The surface covered by the binder lay mostly along one helix of the target, the turn that followed it, and a neighboring helix with its trailing loop. It offered small and hydrophobic side chains, exposed backbone and a few charges. The target was a DUF4180 domain-containing protein from Pseudonocardia, possibly a single domain of the full protein, and the binder was a nanobody (VHH) of 120 residues.

Target sequence: MNRVLTLPVDGPVIASEADALGVLGDAFGQQAEQVEIPVQRLDPEFFRLRSGLAGAITQKFAQYGVRLTVVGDVSRWAAEPGPVADWIREANQGAGTLRFTG

Starting nanobody: QVQLVESGGGLVQAGGSLRLSCAASGSVSNIQNMGWYRQAPGKQREVVATSTNEGVTMYADSVKGRFTISRDNDKNTVDLQMNNLKPEDTADYYCRAVIRKTPLFYSDYWGQGTQVTVSS

The predicted pose of the binder on its target:
């Protein structure tokens, strides 16, 4: 039984709740407790907090009990002081739905 | 803080039934998901059943038709009715809750577990 679903780097951009629900359907089919999404698969609006995209996607993962890990290099956002860097750091400090590796 | 307390485990003969219950207390105003997981000796933990805050339920294929999850959002409880139990259902059963702490941050909480033993 596969507990982690890792998305390939190549594929459609994930830009909406509907896209997240599609990924969650795949995770359910594999009984995955966690999905790894390469950062290249995320719409850059995910990293603009005021867009609401990060909140919407993370809420769907939390609602379905599936953890989300963003994999890859997020330094373009994490290295710039401000709310986005704070968000990435705080997400990684908790044992919650959203984490960043890279 | 959040605390999850499970109850209802025990020893039962094959074909029998048990009802597990889990109550969440503490800072529990925004529970997104509650569910049951199990771990048999020497095996990975696996999902048994989960329920979203909007009433969507999901079940492992191995328990469909035999187990029923029910959630009471007012009492912050989740129950698992287990019917037609089989020896392979023998495991430690754990309650899990996913709780929204802020708009962007969620936390996982786990109970201590309750043992279910199904004898042949």
């Amino acid at each position: 039984m596969n507990r982690v679903l890792t998305l390939p780097v190549d594929g459609p951009v994930i830009a909406s709740e509907a896209d997240a629900l599609g990924v969650l359907g795949d995770a359910f089919g594999q009984q995955a407790e966690q999905v790894e999404i390469p950062v290249q698969r995320l719409d850059p609006e995910f990293f603009r907090l005021r867009s609401g995209l990060a909140g919407a996607i993370t809420q769907k993962f939390a609602q379905y009990g599936v953890r989300l890990t963003v994999v890859g290099d997020v330094s373009r956002w994490a290295a710039e002081p401000g709310p986005v860097a704070d968000w990435i750091r705080e997400a990684n400090q908790g044992a919650g739905t959203l984490r960043f590796t890279g | 803080q959040v605390q999850l307390v499970e109850s209802g485990g025990g020893l039962v003969q094959a074909g029998g039934s048990l009802r597990l219950s889990c109550a969440a207390s503490g800072s529990v105003s925004n529970i997104q998901n509650m569910g049951w997981y199990r771990q048999a000796p020497g095996k990975q933990r696996e999902v048994v059943a989960t329920s979203t805050n909007e009433g969507v339920t999901m079940y492992a294929d191995s328990v469909k038709g035999r187990f029923t999850i029910s959630r009471d959002n007012d009492k912050n409880t989740v129950d698992l009715q287990m019917n037609n139990l089989k020896p392979e259902d023998t495991a430690d059963y754990y309650c899990r809750a996913v709780i929204r702490k802020t708009p962007l941050f969620y936390s996982d909480y786990w109970g201590q577990g309750t043992q279910v033993t199904v004898s042949s």

All structures and binding outcomes here were predicted by computer, and none was measured in an assay. Residues were numbered sequentially along each chain, without an antibody numbering scheme.

At the start, the nanobody's CDR1 and CDR2 gathered around target Q63, CDR3 reached across target A62 toward W87, and framework R45 paired with target E33. Each candidate was made by mutating the incumbent, the best design up to that point, and was compared with it.

The first candidate carried Y106L in CDR3, where the tyrosine had rested against target T58, Q59, A62 and T97. Predicted binding dropped steeply, and the starting design stayed in place. The complex could not be modeled with confidence, so the leucine had no reliable contacts to examine. A broad ring may have been needed to span the target's helix and loop.

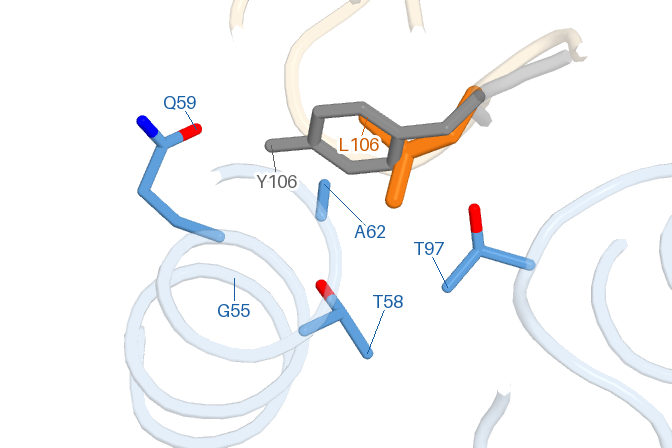
Y106L near target G55, T58, Q59, A62 and T97, with the old side chain in gray, the new one in orange and target residues in blue. These views use one predicted model apiece and draw its polar contacts as dashes; the text counts only contacts that most of the models share.

Next door in CDR3, F105R replaced a phenylalanine that lay against target W87, E90 and A91. The mutation made the nanobody bind no differently in the prediction, and it was not kept. The arginine found no stable partner, even with target E90 in the area, while binder V47 picked up target Q31. The phenylalanine had perhaps contributed little, or the new contact offset its loss.

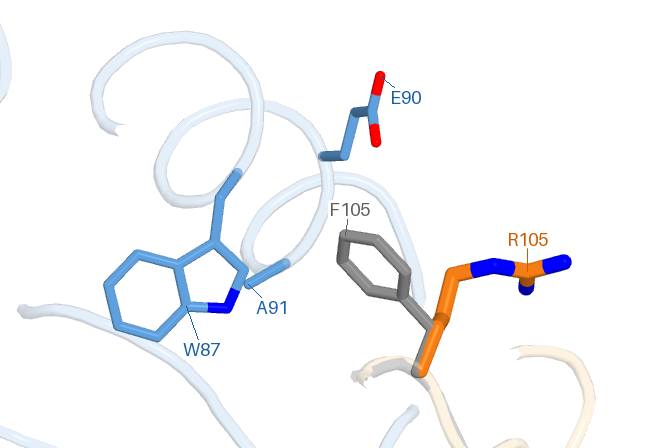
F105R beside target W87, E90 and A91.

F105L changed the same phenylalanine, again at target W87, E90 and A91. As modeled, it appeared to enhance binding, and this candidate became the incumbent. Leucine kept the same partners, while binder V98 reached target T97 and the backbone of binder L104 formed a hydrogen bond to target W87. A smaller hydrophobic side chain probably let the loop settle more snugly against the helix.

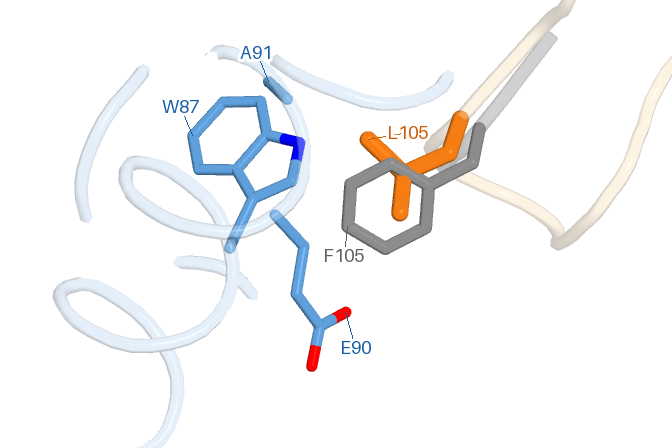
F105L beside target W87, E90 and A91.

R96S+L104V altered two CDR3 residues. The arginine had touched target G65 and hydrogen-bonded to its backbone, close to the like charge of target R67. The leucine had nestled among target L49, A54 and W87. In silico, affinity was on par with the incumbent's, and the pair was dropped.

Serine made no lasting contact, and valine lost target L49 but held A54 and W87, including the backbone hydrogen bond. In the framework, binder Y37 and R45 left target E33, and binder D61 gained a hydrogen bond to target Q31. Relief from repulsion near target R67 may have balanced the losses, but the two mutations could not be judged separately.

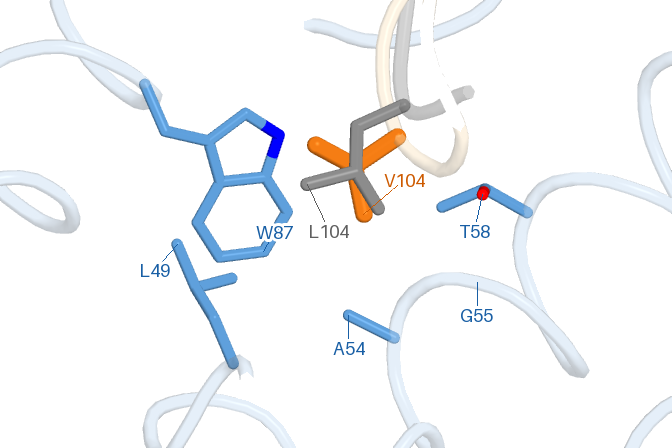
L104V among target L49, A54, G55, T58 and W87.

L105Y put a tyrosine where the incumbent's leucine met target W87, E90 and A91. Computed binding fell, and leucine stayed. The tyrosine lay against target G94 and G96 instead. Binder Y106 gained a backbone hydrogen bond with target T97, but the contacts that had arrived with F105L disappeared. The site seemed to fit leucine better than either aromatic ring, and a displaced ring may have disturbed the loop more than the unengaged arginine had.

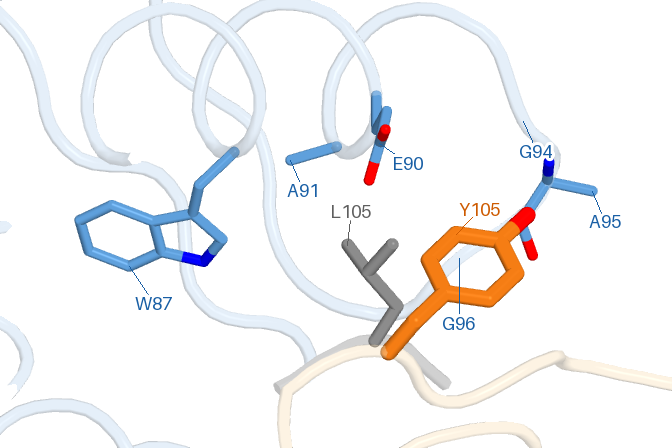
L105Y with target W87, E90, A91, G94, A95 and G96.

N33Y+V98G combined changes in CDR1 and CDR3. The asparagine had hydrogen-bonded to the backbone of target Q63 and touched Q63 and G65, while the valine sat against target A62 and T97. The pair made the nanobody bind far worse in the model and was discarded. Tyrosine spread over target Q63, Y64 and G65 without the hydrogen bond, glycine held nothing, and binder Q32 slipped off target A62. The lost polar anchor, the lost hydrophobic contact or a looser CDR3 could each have been responsible.

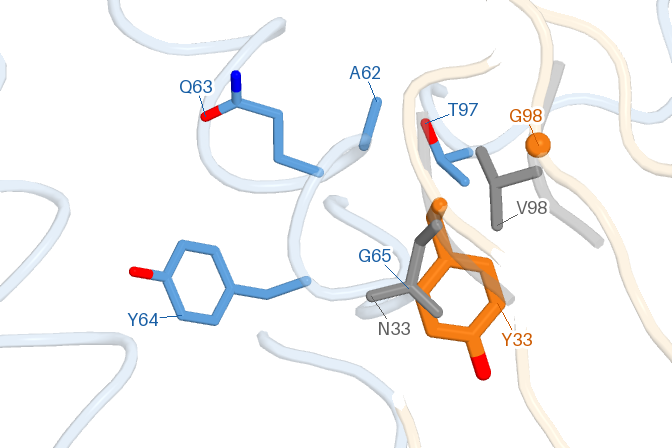
N33Y+V98G around target A62, Q63, Y64, G65 and T97.

In CDR2, T52N replaced a threonine that leaned on target Q63 and Y64. This mutation appeared to strengthen modeled binding and was carried forward alongside F105L. Asparagine gave up target Y64 but hydrogen-bonded to the backbone of Q63. Binder E54 also gained a salt bridge to target K60 and closer contact with Q63, although binder N33 lost target G65. An unbranched attachment to the backbone, in place of threonine's branched one, may have helped CDR2 seat its polar groups.

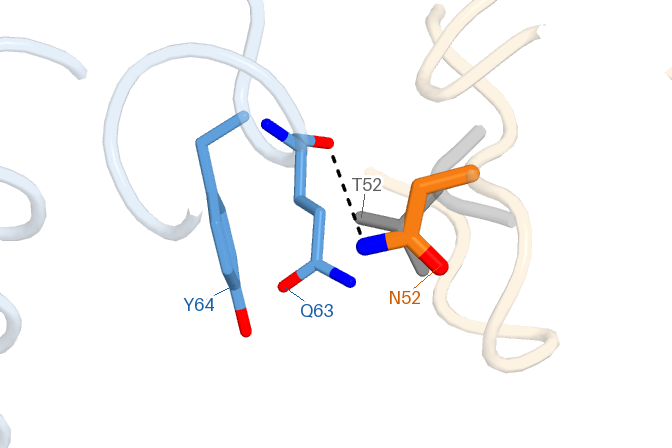
T52N next to target Q63 and Y64.

Y106K returned to the CDR3 tyrosine lying over target T58, Q59, A62 and T97. In silico, affinity declined sharply relative to the incumbent, which kept its tyrosine. Lysine still touched target T58, Q59 and A62, and even made hydrogen bonds to T58 and, backbone to backbone, with T97. Binder E54 lost some contact with target Q63. These contacts hardly explained so large a fall, but together with Y106L the result suggested that the flat aromatic ring itself mattered.

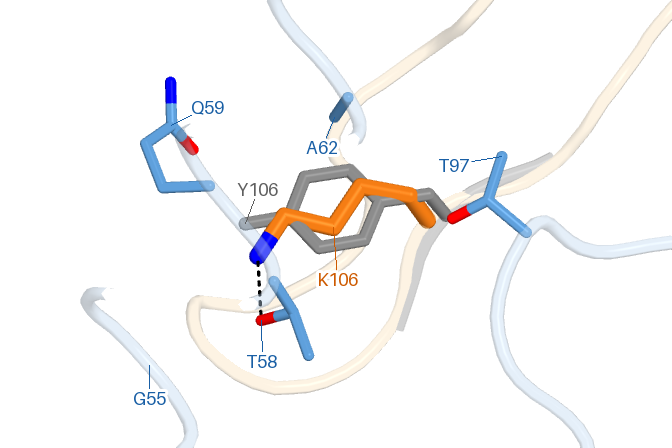
Y106K near target G55, T58, Q59, A62 and T97.

Q32N shortened a CDR1 glutamine that hydrogen-bonded to target Q59 and touched A62 and Q63. Predicted binding stayed level, so the incumbent stood. Asparagine kept target A62 and Q63 but lost Q59, and binder Y106 gained a backbone hydrogen bond with target T97. The bond to Q59 was apparently dispensable, as exposed hydrogen bonds often are when water can take their place.

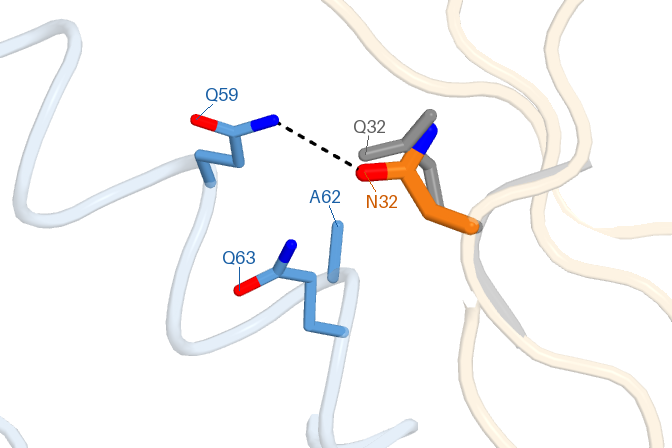
Q32N beside target Q59, A62 and Q63.

R96N+D108L removed two charges from CDR3. The arginine had held target G65. The aspartate, paired with target R67 in the starting design, by now touched target G96 and shared a backbone hydrogen bond with A95. The nanobody was predicted to bind much worse, and neither mutation was kept.

Neither new residue engaged the target steadily, and binder N33 and E54 each lost an interaction with target Q63. Since the arginine had been replaced once without a net cost, suspicion fell on a leucine near the positively charged target R67, though no candidate tested it alone.

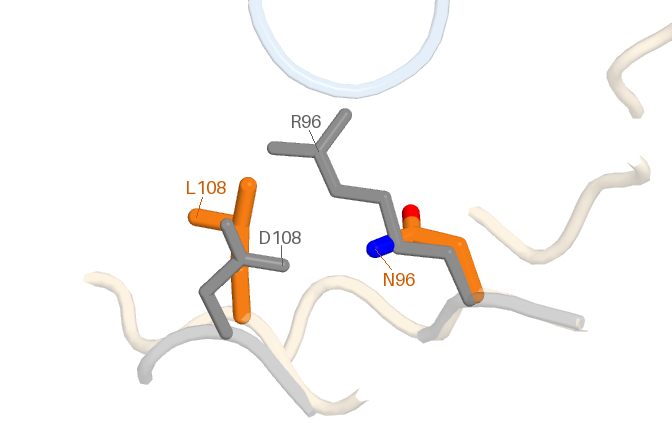
R96N+D108L, with the old binder laid onto the new pose and no target residue close enough to be drawn.

Q32V+D108E revisited the CDR1 glutamine at target Q59, A62 and Q63 and the CDR3 aspartate at target A95 and G96. Modeled together, the mutations appeared to enhance binding, and both entered the incumbent. Valine kept target A62 and Q63. Glutamate formed a salt bridge with target R67, retained the backbone bond to A95 and touched T97.

Nearby, the backbone of binder Y106 gained hydrogen bonding to target T97 and binder S107 met target A95, while binder V98 lost T97. The longer acid plausibly reached the arginine while letting CDR3 lie along the target's loop, but valine may have shared the credit.

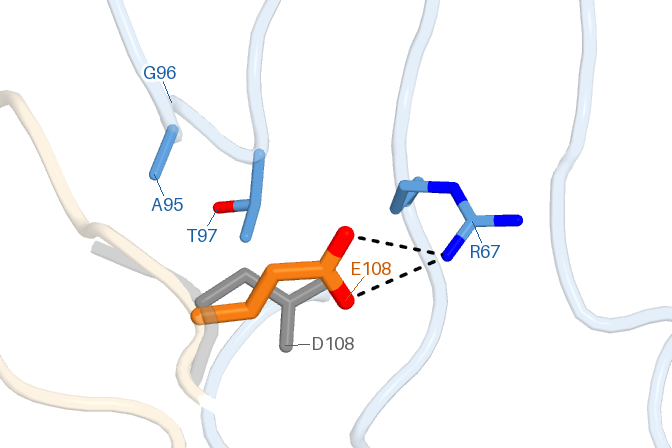
D108E with target R67, A95, G96 and T97.

N52S changed the CDR2 asparagine that hydrogen-bonded to the backbone of target Q63. Computed affinity was on par with the incumbent's, and asparagine remained. Serine touched target Y64 and made no such bond, and binder E54 loosened its contact with target Q63. That hydrogen bond therefore seemed an incomplete explanation for the gain from T52N. Being small, polar and free of threonine's methyl branch may have been enough.

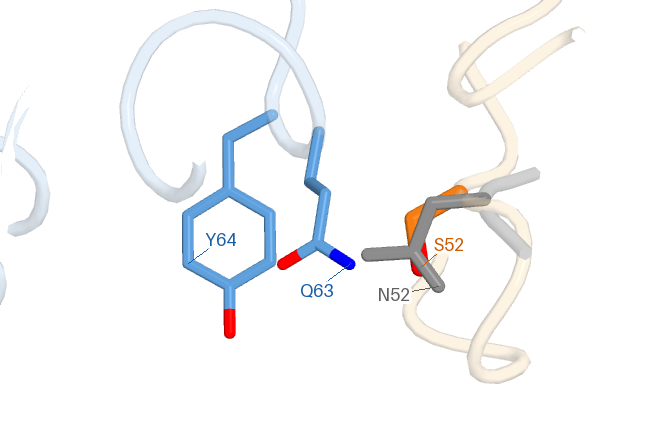
N52S next to target Q63 and Y64.

N33S+R96T replaced the CDR1 asparagine bonded to the backbone of target Q63 and the CDR3 arginine bonded to that of target G65. Predicted binding dropped, and the pair was set aside. Serine still touched target Q63 but bonded to the backbone of A62, and threonine had no steady partner.

Binder Y37, Q44 and R45 made new contacts with target G65, N2 and R3, respectively, while binder residues 106 to 108 lost part of their hold on target A95 and T97. The nanobody seemed to have shifted toward its framework at the expense of CDR3, through either mutation or both.

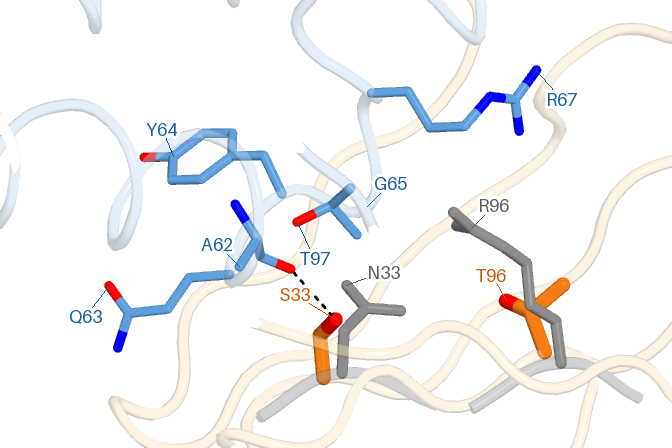
N33S+R96T around target A62, Q63, Y64, G65, R67 and T97.

S107Y enlarged a CDR3 serine that touched target A95. It made no appreciable difference to predicted binding and was not adopted. Tyrosine kept target A95 and added G96. The position evidently had room for a ring, but the extra contact was probably too superficial to help.

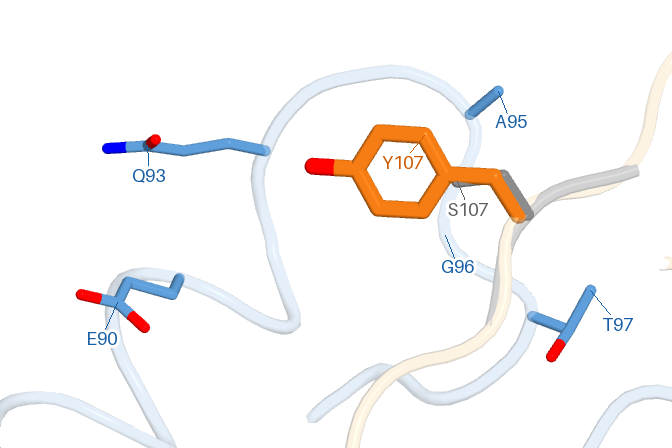
S107Y near target E90, Q93, A95, G96 and T97.

Y59R, at the end of CDR2, replaced a tyrosine that only grazed target F28. It appeared to leave modeled binding unaffected, and the incumbent was retained. Arginine made no persistent contact, as suited a position on the fringe of the interface.

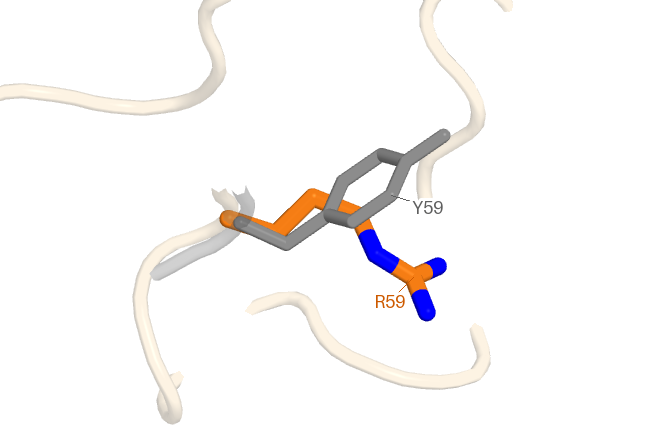
Y59R, with no target residue close enough to be drawn.

V98I added a carbon to the CDR3 valine resting on target A62. In silico, affinity matched the incumbent's, and valine stayed. Isoleucine also reached target G65 and T97, and binder R96 was no longer close to target R67, but binder Y106 lost one of its hydrogen bonds to target T97. The gains and the loss may have canceled.

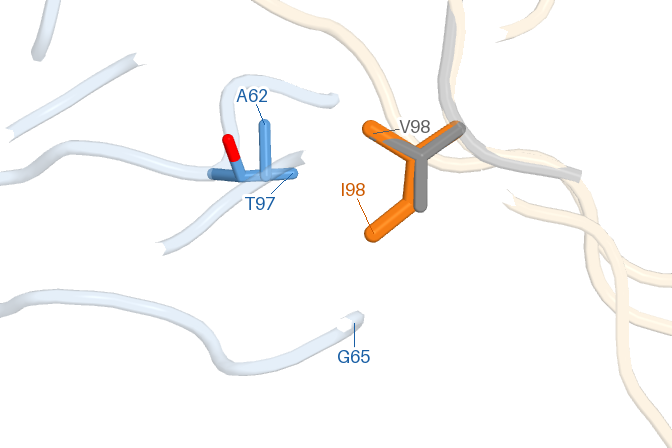
V98I beside target A62, G65 and T97.

The best design overall was thus the candidate that introduced Q32V+D108E. It carried Q32V+T52N+F105L+D108E, had a confidently modeled interface, and was predicted to bind far better than the starting nanobody.

Final nanobody: QVQLVESGGGLVQAGGSLRLSCAASGSVSNIVNMGWYRQAPGKQREVVATSNNEGVTMYADSVKGRFTISRDNDKNTVDLQMNNLKPEDTADYYCRAVIRKTPLLYSEYWGQGTQVTVSS

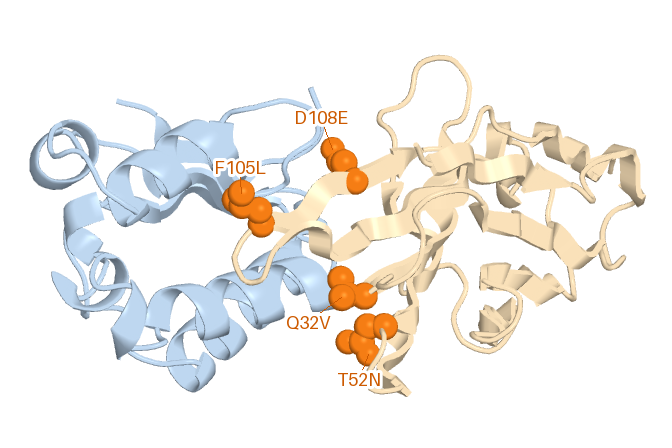
The whole final complex, with the target in pale blue, the binder in pale orange and the side chains that differ from the start as orange spheres.

For this target, the predictions most clearly favored tyrosine at binder position 106, over target T58, Q59 and A62, and leucine at 105, against target W87, E90 and A91. They also supported hydrophobic side chains at binder 104, by target W87, and at 98, by target A62, where valine and isoleucine served equally. Glutamate at binder 108, facing target R67, was favored in company with valine at 32. Around target Q63, the preference was for small polar binder residues: asparagine or serine at 52, and asparagine at 33, although that position was only ever changed in pairs. Binder positions 59 and 107 tolerated the substitutions tried, and the need for arginine at 96 remained unsettled.

The predictions argued against leucine or lysine at binder 106 and against an aromatic ring at 105. They also disfavored bulk at 33 combined with glycine at 98, removing the charges at 96 and 108 together, and shortening 33 and 96 together. Added contacts alone did not assure better predicted binding, and the favored designs kept CDR3 seated on the target's helices and loop while CDR1 and CDR2 held target Q63.